# Nanobody variants against a Clostridium phosphopantetheine-protein transferase

A phenylalanine on one of the target's helices meets both CDR2 and CDR3 of the starting nanobody, in a site that mixes hydrophobic and charged side chains. The target is a phosphopantetheine-protein transferase from Clostridium.

Target sequence: MKLYALKITQNIPQPLFNNLLSFLSEEKQKKINKFIKKEDADRSLIGDILIREALLCDFQIRNIKFNYNAYGKPYLINDPHIFFNISHSGDWVVCAINDCEIGIDIEKVDRFDLDIAKHFFSEKEYFNLIKIAPLKRIEHFYDLWTLKESYIKAYGMGLNLDLRSFSIEIHKNKFILQTKNDFTNCFFKQFDIDKNYKLSVCTIQDSFPREIILKNLYSLNLLEQIKT

Starting nanobody (VHH): EVQLVESGGGLVQAGGSLRLSCAASGFTFKYNPMGWYRQAPGKQRVVVASISAFDVTGYSNSVKGRFTISRDNAKNTVYLQMNSLKPEDTAVYYCAKLDKIPLREDDTPGAYWGQGTQVTVSS

All structures and shifts in binding described here are computed, and none is measured. Numbering runs sequentially along each chain, without an antibody scheme. Each variant is made from and compared with the baseline, the best design up to that point.

## 1. P33M

P33M, in CDR1, is predicted to improve binding and becomes the baseline. Methionine rests against target L159, as proline does, and binder I101 gains contact with target W145. The longer, flexible side chain may fit this hydrophobic surface better.

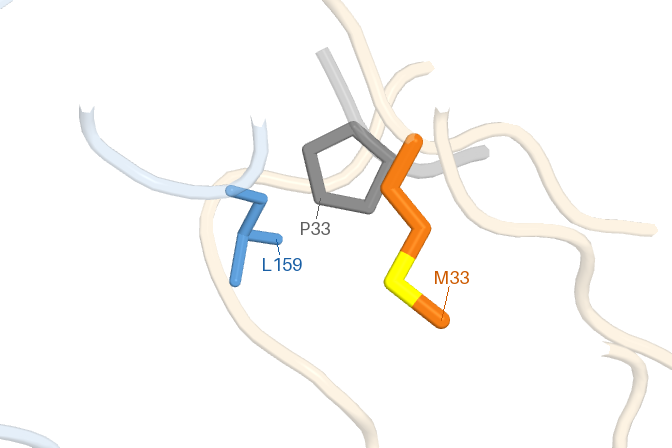
P33M beside target L159, with the old side chain in gray, the new one in orange and the target's residues in blue. Dashes in these pictures mark polar contacts in a single prediction; only those that persist from model to model count as bonds in the text.

## 2. F54N

With F54N in CDR2, predicted binding is about the same, so the baseline stays. Phenylalanine lies across target loop residues N160, L161 and D162. Asparagine keeps the D162 contact and hydrogen-bonds to the N160 backbone, while binder Y31 and A53 add contacts with N160. These gains may offset the missing ring.

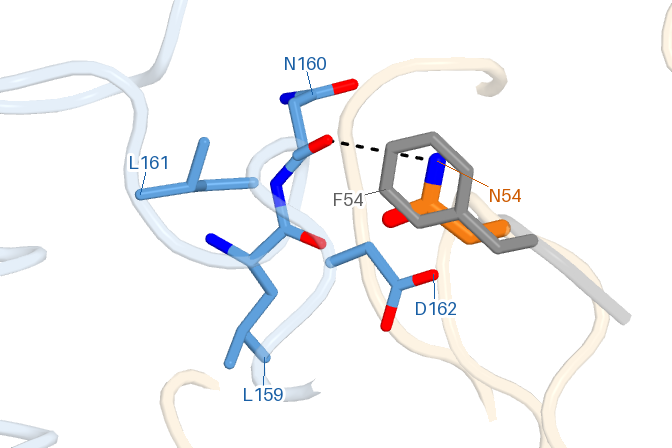
F54N with target L159, N160, L161 and D162.

## 3. R104Q

The CDR3 change R104Q leaves predicted binding essentially level and is not kept. Glutamine gives up arginine's salt bridge to target D110, but still lies against D110 and R111 and hydrogen-bonds to target Y142. It also replaces a like-charge approach to R111 with a hydrogen bond to that residue's backbone, plausibly an even trade.

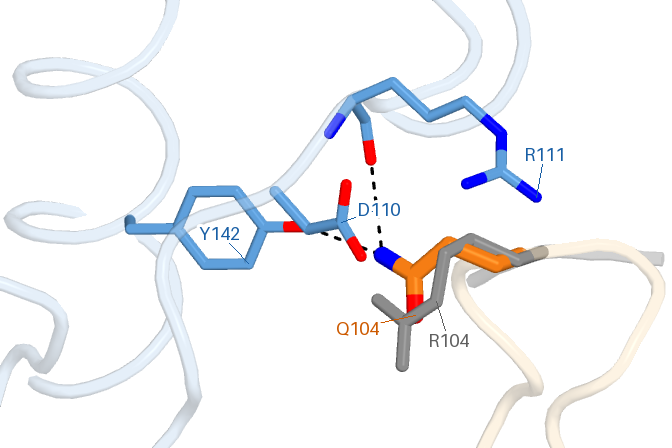
R104Q with target D110, R111 and Y142.

## 4. R104H

The R104H variant is predicted to bind more weakly and is set aside. Histidine retains only the contact with target R111, losing those with D110 and Y142. Since glutamine does without the salt bridge, the cost probably comes from losing the packing and hydrogen bonding as well.

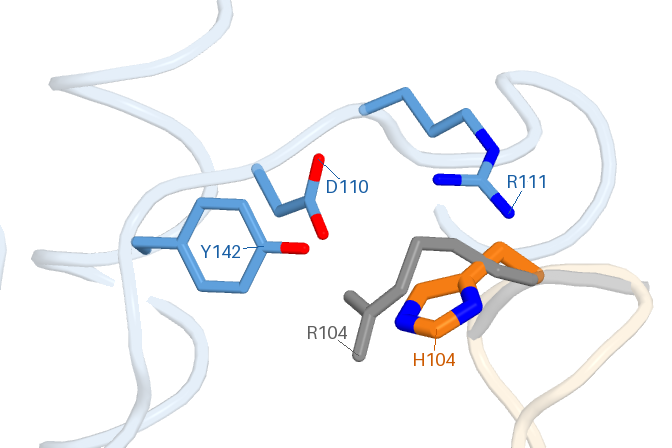
R104H with target D110, R111 and Y142.

## 5. F54S

F54S is predicted to impair binding, and phenylalanine stays. Serine only grazes the target loop from L159 to D162, and binder L103 loses contact with target Y142. Unlike asparagine, serine forms no hydrogen bond here, so little seems to replace the ring's packing.

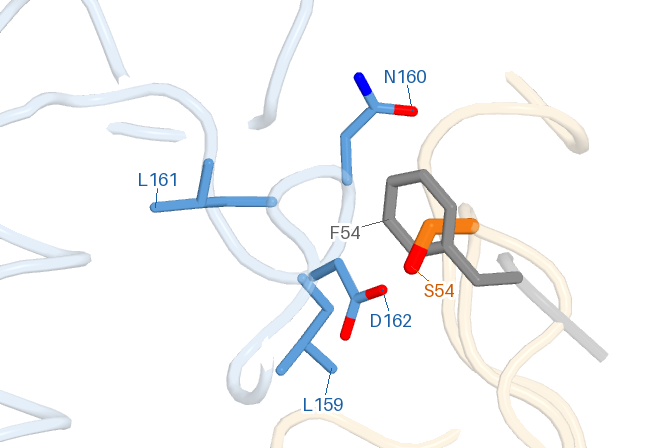
F54S beside the target loop from L159 to D162.

## 6. L103Y

Predicted binding weakens with L103Y in CDR3, so the change is dropped. Leucine sits among target I116, F141, Y142 and W145. Tyrosine keeps the aromatic neighbors and hydrogen-bonds to target E107, but loses I116. Its long, flat ring may suit this pocket less well than a compact, branched side chain.

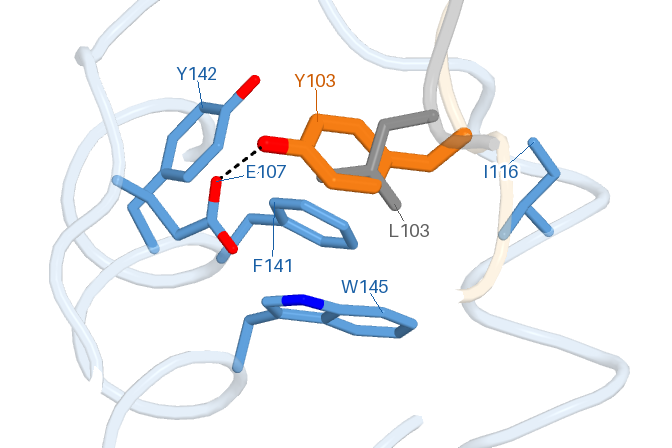
L103Y with target E107, I116, F141, Y142 and W145.

## 7. P109E

The variant carrying P109E, in CDR3, is predicted to bind much more tightly and is the new baseline. Proline has no lasting contact with the target, whereas glutamate forms a salt bridge with target R43 and a hydrogen bond with H88. It also lies against the like-charged target D40, but the new polar pairings apparently outweigh any repulsion.

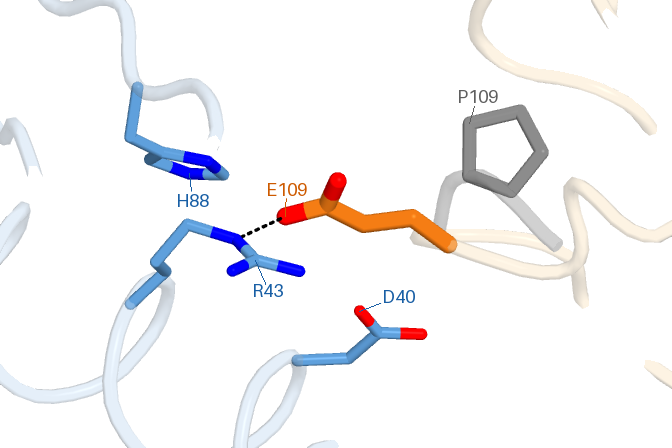
P109E with target D40, R43 and H88.

## 8. Y112W

Y112W, at the end of CDR3, makes little difference to predicted binding and is not carried forward. Tyrosine both leans on and hydrogen-bonds to target K31, while tryptophan keeps only the packing. That hydrogen bond therefore seems dispensable.

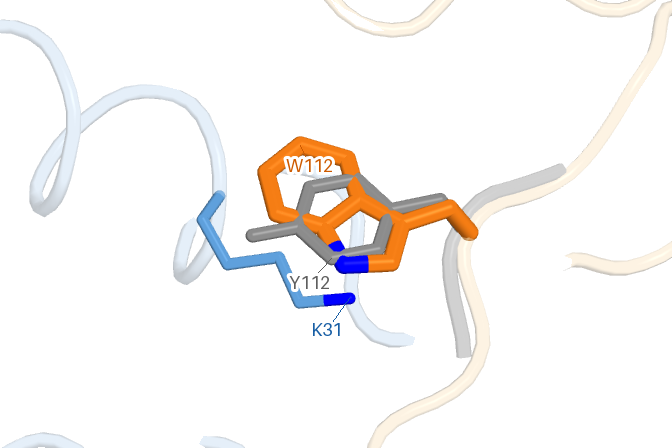
Y112W beside target K31.

## 9. L103K

L103K is predicted to impair binding severely, and leucine remains. Lysine reaches target E107 for a salt bridge and still touches F141, Y142 and W145, but leaves I116. The binder also loses contacts with target K31, I36 and K37. Placing a charge in this hydrophobic pocket likely costs more than the new polar contacts return.

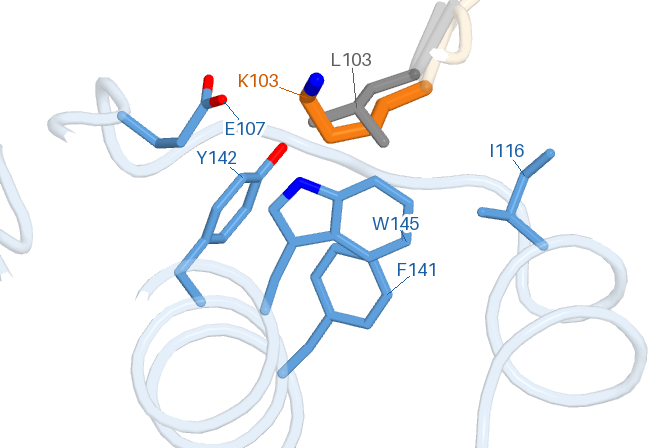
L103K with target E107, I116, F141, Y142 and W145.

## 10. G58L

With G58L in CDR2, the nanobody is predicted to bind more tightly, and this variant takes over as baseline. Glycine has no side chain and makes no consistent contact. Leucine reaches target D115, I116, H119 and F120, probably helping by covering more of this helix. Elsewhere, binder D106 gains a salt bridge to target K37.

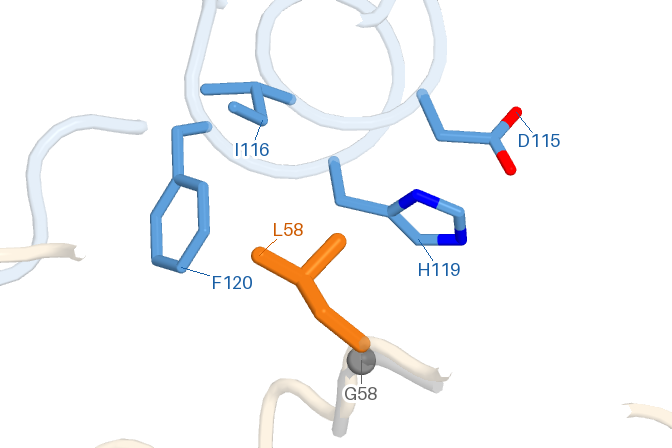
G58L with target D115, I116, H119 and F120.

## 11. Y31S

The CDR1 change Y31S is predicted to weaken binding and is discarded. Tyrosine rests on target Y71 and N160. Serine hydrogen-bonds to N160 but leaves Y71, and CDR3 contacts with target I36 and K37 also lapse. The hydrogen bonds appear to be a poor substitute for the ring's broad surface.

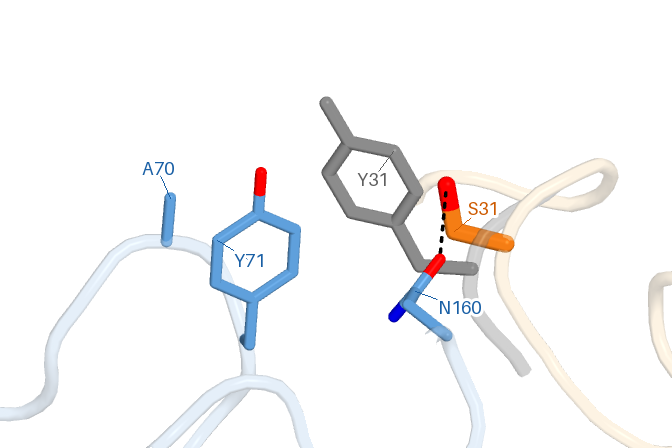
Y31S with target A70, Y71 and N160.

## 12. Y112R

Predicted binding holds steady with Y112R, and the baseline is unchanged. Arginine loses tyrosine's contacts with target K31 and comes near the like-charged K34, while the backbone of binder E109 gains a hydrogen bond to target D40. Together with Y112W, this suggests a tolerant position.

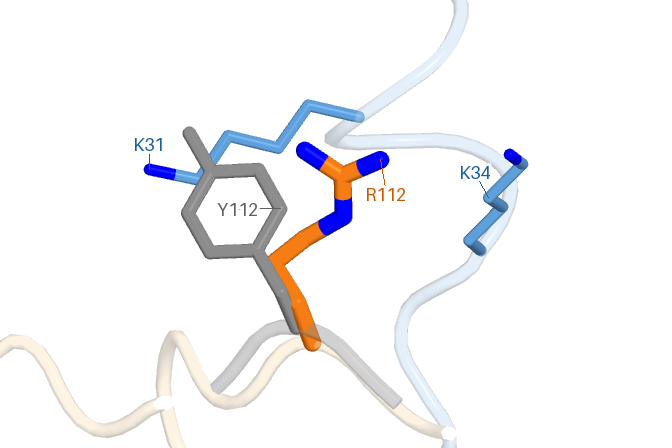
Y112R with target K31 and K34.

## 13. F54L

The F54L variant is predicted to bind about as tightly as the baseline and does not replace it. Leucine stays against target N160 and D162 but loses L161, and hydrogen bonds form elsewhere to target N160 and D40. Position 54 seems to need enough reach to engage the loop, with or without a ring.

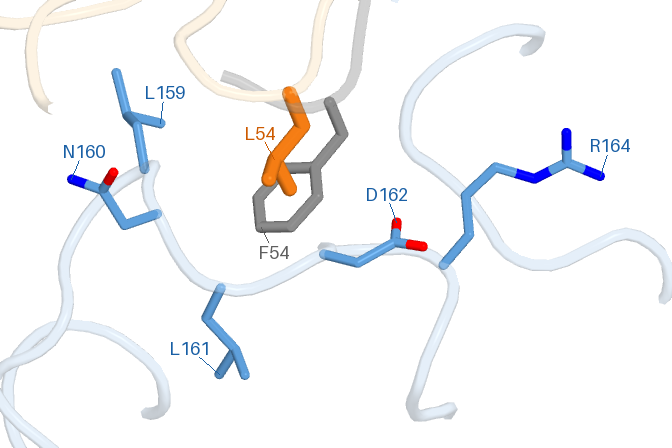
F54L with target L159 to D162 and R164.

## 14. I101F

I101F, in CDR3, has no clear effect on predicted binding, so isoleucine stays. Both side chains touch target F120 and W145, and phenylalanine exchanges target L159 for I116. One hydrophobic contact appears to stand in for another.

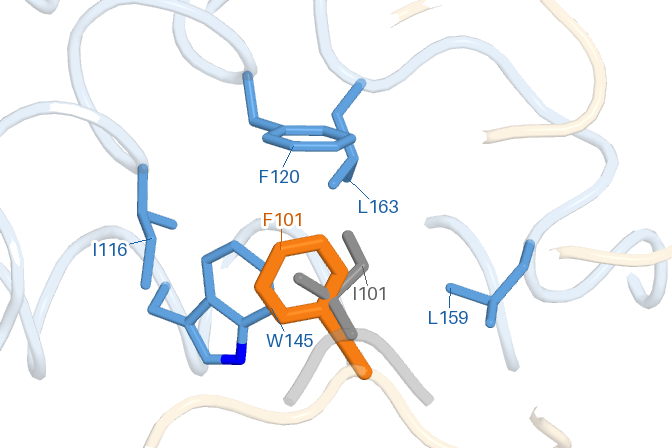
I101F with target I116, F120, W145, L159 and L163.

## 15. R104N

R104N is predicted to impair binding and is not kept. In this baseline, arginine only brushes target D110, and asparagine is similarly remote from D110 and R111, so the local contacts do not explain the result. Lost contacts between binder D106 and target K37, and between binder T108 and target I36, may contribute.

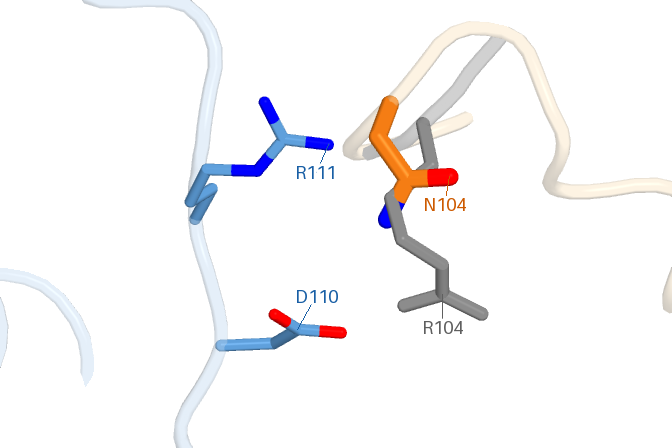
R104N with target D110 and R111.

## 16. T57L

With T57L in CDR2, predicted binding barely moves, and the baseline stands. Threonine and leucine each only skim target H119, which probably leaves this side chain little influence.

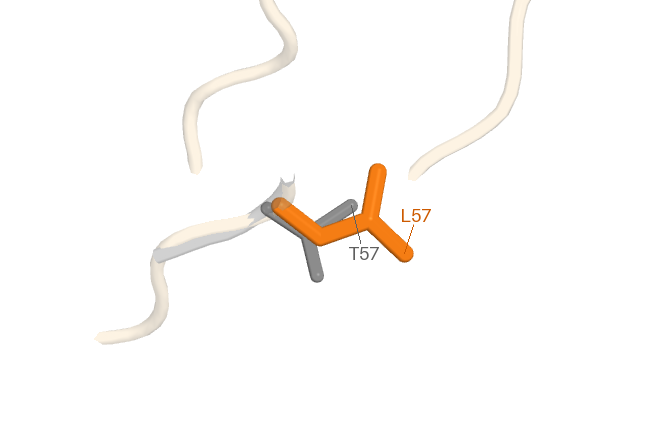
T57L, with no target residue near enough to be drawn.

## The best design and what the target favors

The best design is variant 10, which combines P33M, G58L and P109E. It is predicted to bind much more tightly than the starting nanobody, and its interface is modelled with confidence.

Final sequence: EVQLVESGGGLVQAGGSLRLSCAASGFTFKYNMMGWYRQAPGKQRVVVASISAFDVTLYSNSVKGRFTISRDNAKNTVYLQMNSLKPEDTAVYYCAKLDKIPLREDDTEGAYWGQGTQVTVSS

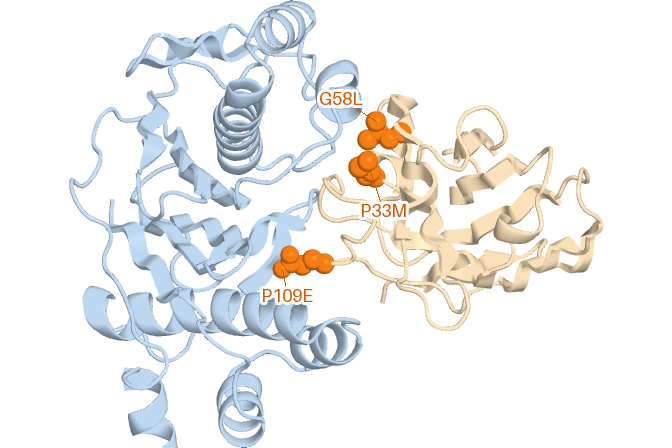
The final complex, with the target in pale blue, the binder in pale orange and the side chains that differ from the start as orange spheres.

The predictions favor hydrophobic coverage of the target around I116, F120, W145 and L159, supplied by binder M33, V56, L58, I101 and L103. They also favor glutamate at binder position 109, paired with target R43 and H88, which gives the largest predicted gain. Along the target loop around N160, they prefer tyrosine to serine at binder position 31, and accept phenylalanine, leucine or a hydrogen-bonding asparagine at 54. Arginine and glutamine serve about equally at binder position 104, while 57, 101 and 112 tolerate the replacements tried.

The changes to avoid, according to the predictions, are shrinking binder position 31 or 54 to serine, shortening 104 to histidine or asparagine, and putting tyrosine or especially lysine at 103. In that pocket, leucine's nonpolar fit is favored even over a new hydrogen bond or salt bridge.